The target was a DUF3786 domain-containing protein from unclassified Theionarchaea, or possibly one domain of that protein.

Target sequence: MASELWTWERCGTHILSLKNRLGFADTICFLKYCINDNGTVHDKLNETQASDHETLYWMLTHYAQGKETPLTGELVPFDKLPGGYAFFGAFRHLTIDPLVDAFGERIEDFERCCLYFHGTKCSFGDISFQVHALPLIPLTIVLWEKTGSFFYDKSASNYLPTEDLAHLGELLSLRLREVQRVIL

The starting design was a 67-residue minibinder with the sequence: MKKIIIKVALKKAGIDDVEVDFDSEDIYSLDFYARYFLIYVLTGDENAELGKKEFQKKIKEYLEKNK

Predicted starting complex, target first:
Amino acid sequence: MASELWTWERCGTHILSLKNRLGFADTICFLKYCINDNGTVHDKLNETQASDHETLYWMLTHYAQGKETPLTGELVPFDKLPGGYAFFGAFRHLTIDPLVDAFGERIEDFERCCLYFHGTKCSFGDISFQVHALPLIPLTIVLWEKTGSFFYDKSASNYLPTEDLAHLGELLSLRLREVQRVIL
Amino acid sequence: MKKIIIKVALKKAGIDDVEVDFDSEDIYSLDFYARYFLIYVLTGDENAELGKKEFQKKIKEYLEKNK
Repeated sequence: MASELWTWERCGTHILSLKNRLGFADTICFLKYCINDNGTVHDKLNETQASDHETLYWMLTHYAQGKETPLTGELVPFDKLPGGYAFFGAFRHLTIDPLVDAFGERIEDFERCCLYFHGTKCSFGDISFQVHALPLIPLTIVLWEKTGSFFYDKSASNYLPTEDLAHLGELLSLRLREVQRVIL
Repeated sequence: MKKIIIKVALKKAGIDDVEVDFDSEDIYSLDFYARYFLIYVLTGDENAELGKKEFQKKIKEYLEKNK
């Protein structure tokens, strides 16, 4: 039998408990996604139902077990997260490098895409934005023409293990590039 | 796809005769280590040996936890 560990039957109570908790309102929406009470996932960018929700359920279930912790203001790169040292290069290949390829010579596009996710402009690099990939987990992306940096707030590890934070970073990188393709 | 990715990583790491329970919650951590190790292999990254050792270590921990 295929793995069905992250089904709505198993995750739904945990995910629905996020209503009015941990930075969510009465609706469970983040990035392009909104999770309906029956577990279906609305994709606001493409105006359709998302078909691959397993990772979303898994991350939201883990996030729902967190306790609200103030942001530290201390930006940490992936290799300074617990266990992230060995895989910083792989993380760059999956997140930072694709963003540089898509936006390094198109920083106005990067700005528009980050603003689509209600990002806040920062003062680093040629351009930088902070985007709340989950309400209490802001991710900071700094771009130059041929390189970039990707940071977490130090509090992020209080919500999710490094494996989940990696997936969250990959998700943001992918969704930003998708916004570029769909809207621009 | 986690099953296929983990199986490929096992072969690339030279690990035989390992029984992995693909219905276990441990699969998501194994998937992370497998995917990131394989990215190094596919891109020819100099850290492929480091990634292999970390994946082997994680498999060993998994086997000891699930004896």

The site on the target combined a loop bearing Y85, A86 and F87 with helical residues including F78, A90, H93, L94, E163 and E170, and extended to L5, W6 and W58. The binder approached it mainly through helix 2, with further contacts from helix 3 and the loops. All structures and effects on binding described here were computed rather than measured. Each trial was built on, and compared with, the best design so far, termed the parent.

Trial 1 introduced I39V, and predicted binding to the target improved. In binder helix 2, both isoleucine and valine lay against target A90, H93 and L94. Elsewhere, binder Y36 gained contact with target F78, and binder Y40 with target A86. Valine is shorter by one carbon and may have let the helix settle closer while keeping its hydrophobic contacts. I39V was carried forward.

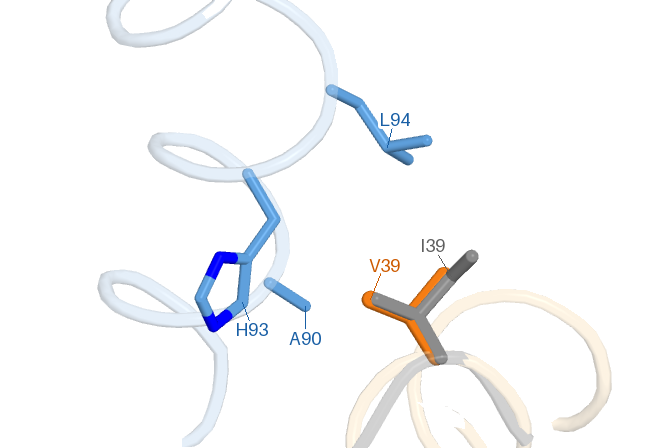
I39V beside target A90, H93 and L94, with the old side chain gray, the new one orange and target residues blue. The close-ups each come from a single predicted structure, whose polar contacts are dashed; only those that persist from model to model count as bonds in the text.

Once I4E and Y40L were in the sequence, in trial 2, predicted affinity was much higher. Position 4, in binder helix 1, had no persistent contact with the target as either residue. In helix 2, Y40 had hydrogen-bonded to the backbone of target A86, G89 and A90. Leucine gave up those bonds and the A86 contact but still rested against F87, G89 and A90. Binder L50 gained target Y85, while binder E54 lost A86. A compact nonpolar side chain may have suited this surface better, although neither mutation was tested alone. Both were carried forward, and the parent now contained I4E, I39V and Y40L.

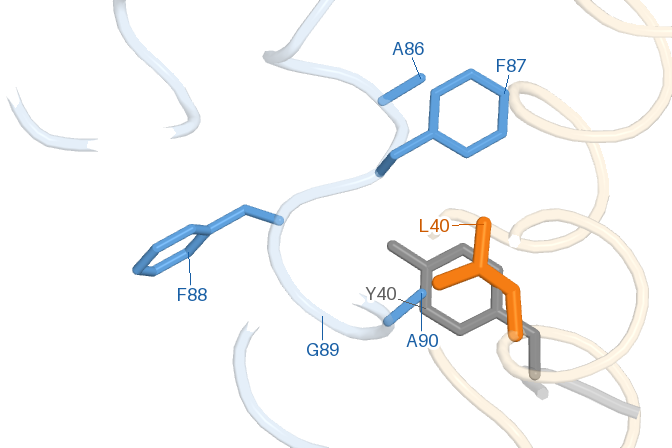
Y40L with target A86, F87, F88, G89 and A90.

The trial 3 variant, Y28Q with G51A, was predicted to be strongly affinity-lowering. In binder helix 2, Y28 had lain against target W6, E54, T55 and W58 and hydrogen-bonded to the backbone of that E54. The binder shifted position, leaving Q28 only grazing target F87, and binder Y36 lost target F78. In helix 3, G51 had brushed target A86 and F87, whereas alanine made no lasting contact. The lost aromatic contacts were a plausible cause, but this trial did not separate the mutations. Neither was kept.

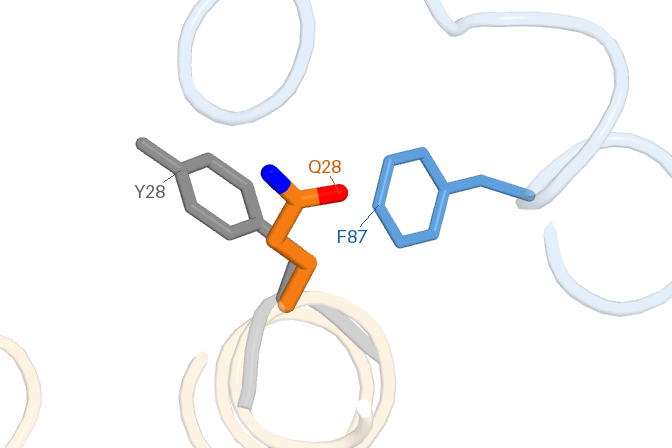
Y28Q and target F87, with the old binder superimposed on the new pose.

Trial 4 examined Y28Q alone, and predicted binding was greatly diminished. The variant could not be placed reliably on the target, so its contacts were unknown. Glutamine can form hydrogen bonds but lacks the broad ring that tyrosine had set against target W6 and W58, which suggested that this ring helped anchor the binder. The parent was retained.

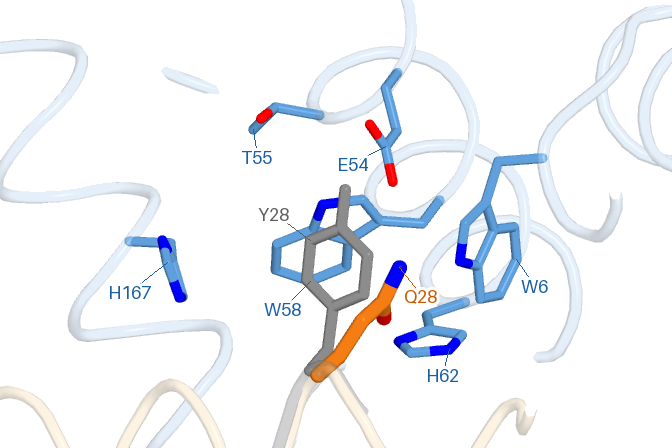
Y28Q, overlaid on the parent's pose, with target W6, E54, T55, W58, H62 and H167.

When Y28Q was combined with N47K in trial 5, predicted binding went down sharply. N47, in a binder loop, had made only glancing contact with target Y85 and A86. Again no dependable binding arrangement emerged. Lysine did not compensate for the missing tyrosine, and its own effect could not be read. Both mutations were dropped.

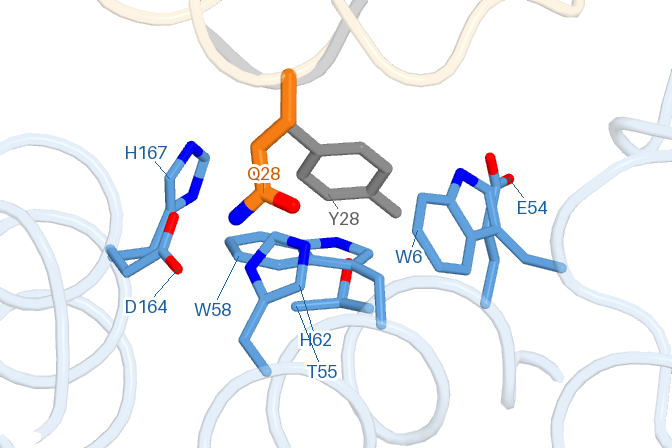
Y28Q, overlaid on the parent's pose, with target W6, E54, T55, W58, H62, D164 and H167.

For the binder E54V variant of trial 6, predicted binding remained about the same. Glutamate and valine at this helix 3 position both touched target F87. The contact probably relied on the carbon portion of the side chain rather than on its charge. The mutation was not adopted.

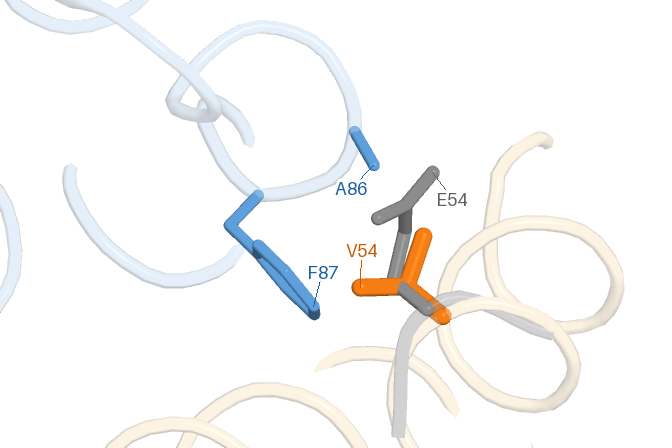
Binder E54V with target A86 and F87.

With E25I and F32Q in place, in trial 7, expected affinity was lower. In binder helix 2, F32 had nestled against target F78, F87, E163 and A166. Glutamine kept E163 and A166, reached H167 and hydrogen-bonded to E170, but lost both aromatic partners. In the binder loop, E25 had contacted target L5, whereas isoleucine only skimmed M1 and A2. Binder Y33 gained contact and a hydrogen bond with target E163, and binder D45 formed a salt bridge with target R92. These polar additions apparently did not offset the lost nonpolar contacts. The parent was unchanged.

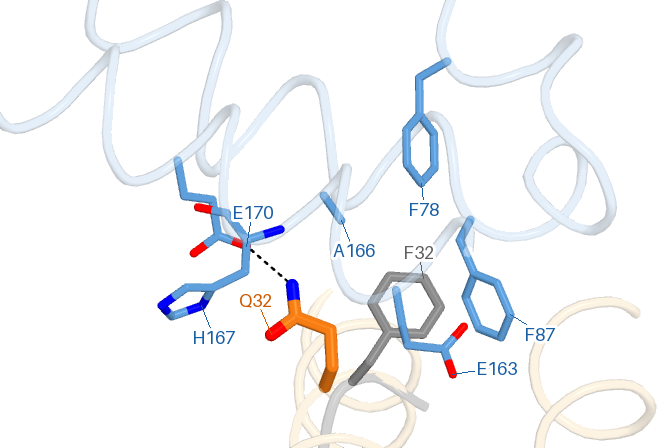
F32Q with target F78, F87, E163, A166, H167 and E170.

In trial 8, F32Q alone was predicted to be strongly affinity-lowering. No reliable complex was obtained. An amide was probably a poor substitute for a phenyl ring beside target F78 and F87. The contacts did not explain why the loss had been milder with E25I present. F32Q was rejected.

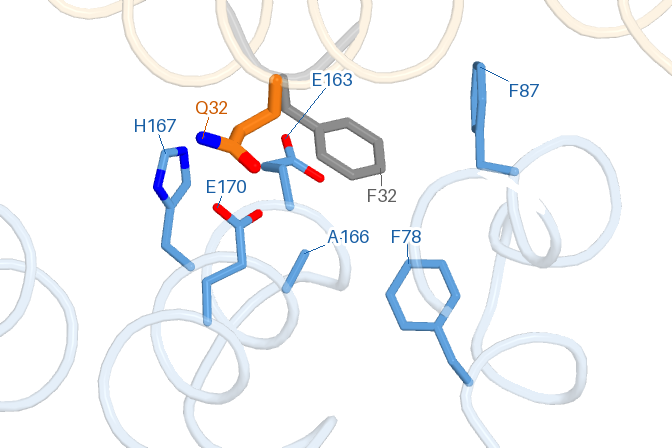
F32Q, superimposed on the parent's pose, with target F78, F87, E163, A166, H167 and E170.

Trial 9 examined D23S together with F32Q, and modelled binding was greatly reduced. D23, in a binder loop, had only grazed target S3 and L5. The variant's position on the target was uncertain, as with F32Q alone, so the result said little about serine beyond its failure to restore predicted binding. Neither mutation was kept.

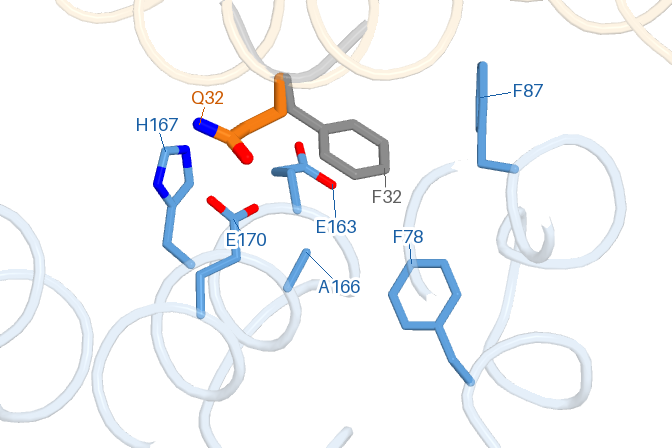
F32Q in the parent's pose, among target F78, F87, E163, A166, H167 and E170.

When N47K and G51A were made together in trial 10, predicted binding went down. Both turned marginal contacts into closer ones: binder K47 lay against target Y85 and A86, and binder A51 against target F87. The contacts did not account for the decline, and it could not be assigned to either mutation. Added contact was evidently no guarantee of a better design, and the parent was retained.

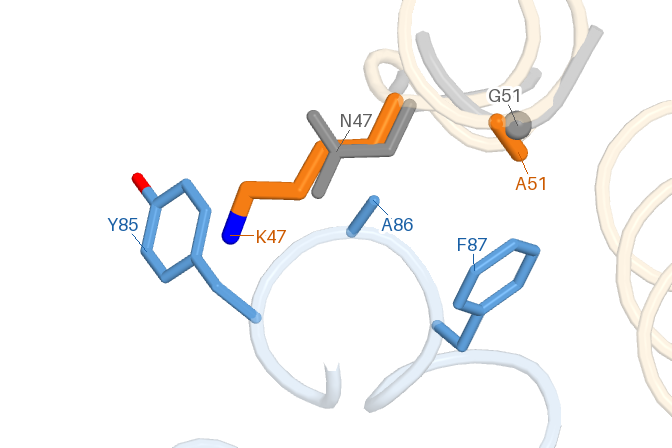
N47K and G51A with target Y85, A86 and F87.

For the D23W variant of trial 11, computed binding was essentially unchanged. Tryptophan in this binder loop rested against target S3 and L5, which aspartate had only brushed. These residues lay near the target's N-terminus, where a peripheral and possibly mobile surface may have offered little return for a large ring. D23W was not carried forward.

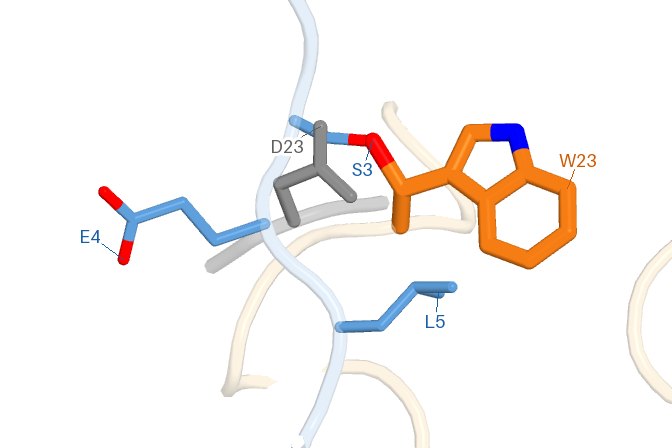
D23W with target S3, E4 and L5.

Once Y28H and L40Y were introduced, in trial 12, predicted affinity was lower. Binder H28 kept contact with target W6 and W58 but lost E54, T55 and the backbone hydrogen bond. The restored Y40 regained its hydrogen bonds to the backbone of target A86, G89 and A90. Binder E54 recovered target A86 and binder L50 lost target Y85, reversing the changes seen in trial 2. The shorter reach of histidine, the return of tyrosine at position 40, or both could have been responsible. Neither mutation was kept.

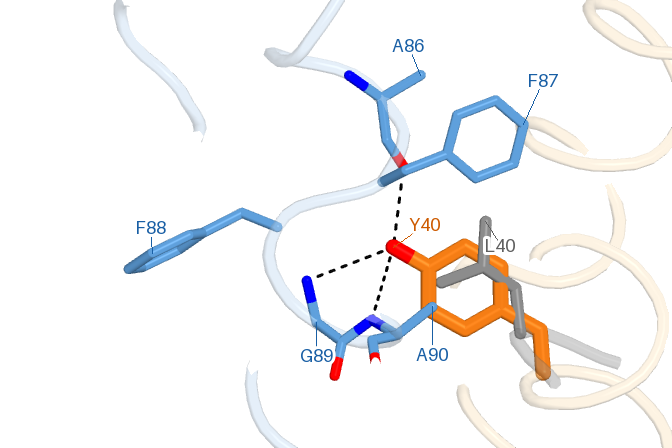
L40Y with target A86, F87, F88, G89 and A90.

The trial 13 variant, binder E54Q, was predicted to be roughly affinity-preserving. Glutamine touched target F87 as glutamate had. Together with the valine result, this suggested that the negative charge at this position contributed little. The parent kept its glutamate.

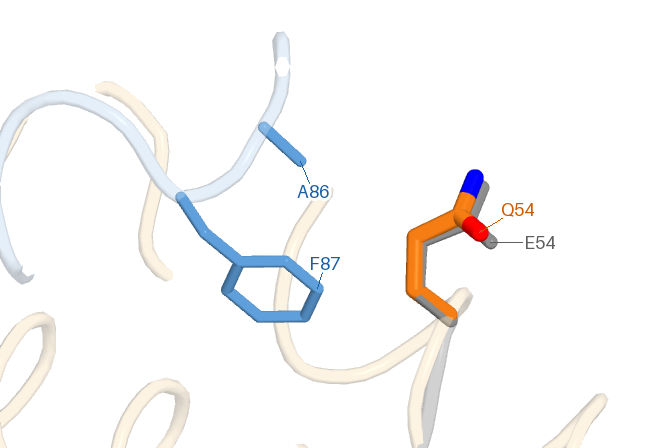
Binder E54Q with target A86 and F87.

Trial 14 examined L40W, and predicted binding was severely diminished. Leucine had fitted against target F87, G89 and A90, but the tryptophan variant gave no trustworthy placement. Because tyrosine had been accommodated here, aromatic character alone was unlikely to be the problem. The wider, fused ring of tryptophan may have been too bulky so close to the target backbone. L40 was retained.

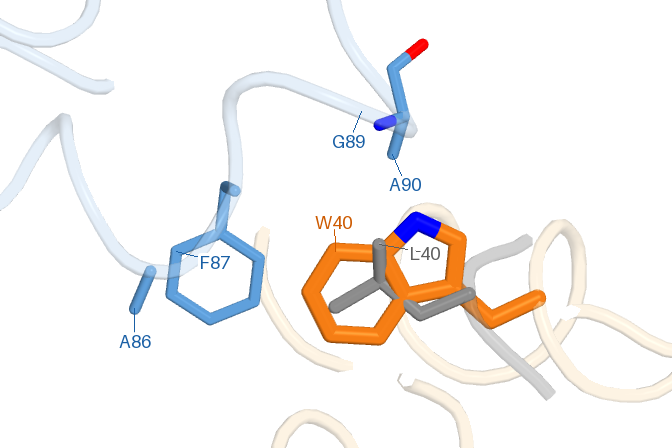
L40W with target A86, F87, G89 and A90.

When F32N and N47Q were made in trial 15, predicted binding fell steeply, and the complex could not be modelled with confidence. N47Q altered a binder loop residue that had scarcely reached target Y85 and A86, whereas F32N removed the ring lying against target F78 and F87. The glutamine results at position 32 made F32N the likelier cause, although it was not tested alone. Both were discarded.

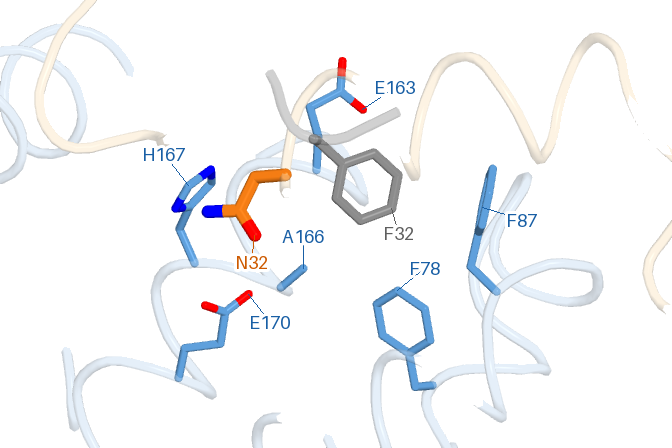
F32N, overlaid on the parent's pose, with target F78, F87, E163, A166, H167 and E170.

For the Y36N variant of trial 16, predicted binding deteriorated greatly. In binder helix 2, Y36 had contacted target F78, F87, A90, F91, L94, A166 and E170, with a hydrogen bond to E170. Asparagine reached only F87 and A90, and binder F32 also lost target F78. The short polar side chain probably left a largely hydrophobic pocket unfilled and its neighbor less well supported. Y36N was not kept.

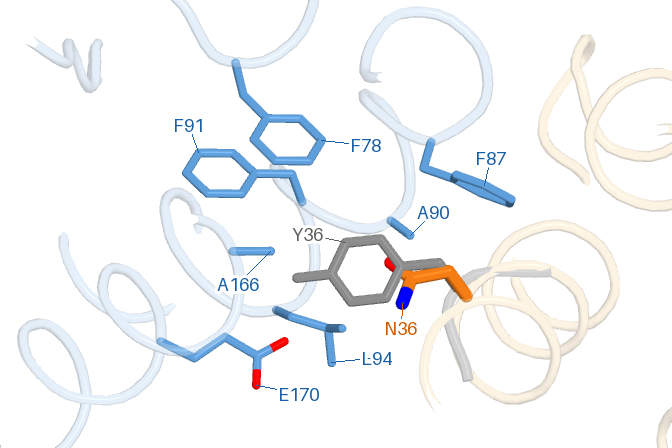
Y36N with target F78, F87, A90, F91, L94, A166 and E170.

The best design overall was that of trial 2, carrying I4E, I39V and Y40L. Its interface was modelled with confidence, and its predicted binding was far better than that of the starting design.

Final sequence: MKKEIIKVALKKAGIDDVEVDFDSEDIYSLDFYARYFLVLVLTGDENAELGKKEFQKKIKEYLEKNK

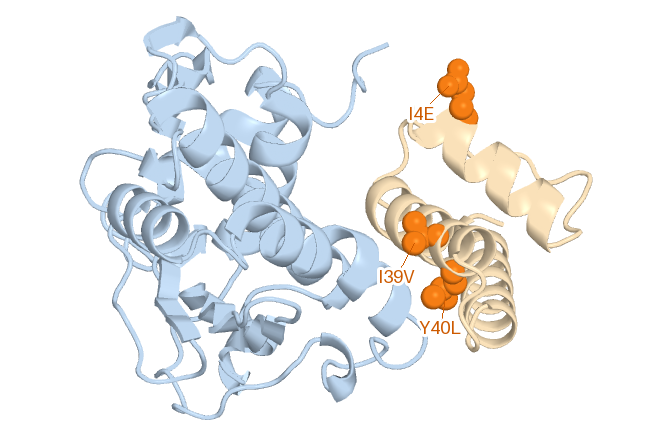
The whole final complex, with the target pale blue, the binder pale orange and side chains that differ from the start as orange spheres.

The predictions favored a binder with aromatic side chains at positions 28, 32 and 36 of helix 2. Y28 met target W6 and W58 and hydrogen-bonded to the backbone of target E54, F32 lay against target F78 and F87, and Y36 filled the pocket around target F91 and L94 while hydrogen-bonding to E170. Further along the helix, compact aliphatic residues were preferred: valine at 39, against target A90, H93 and L94, and probably leucine at 40, against target F87, G89 and A90, although its benefit was never separated from that of I4E. Binder S29 and R35 supplied a hydrogen bond to target E163 and a salt bridge to target E170, respectively, but were not varied. Binder positions 23 and 54 tolerated the substitutions tried without predicted gain. The predictions argued against amide side chains in place of the aromatic anchors, tryptophan at position 40, and the pairing of K47 with A51.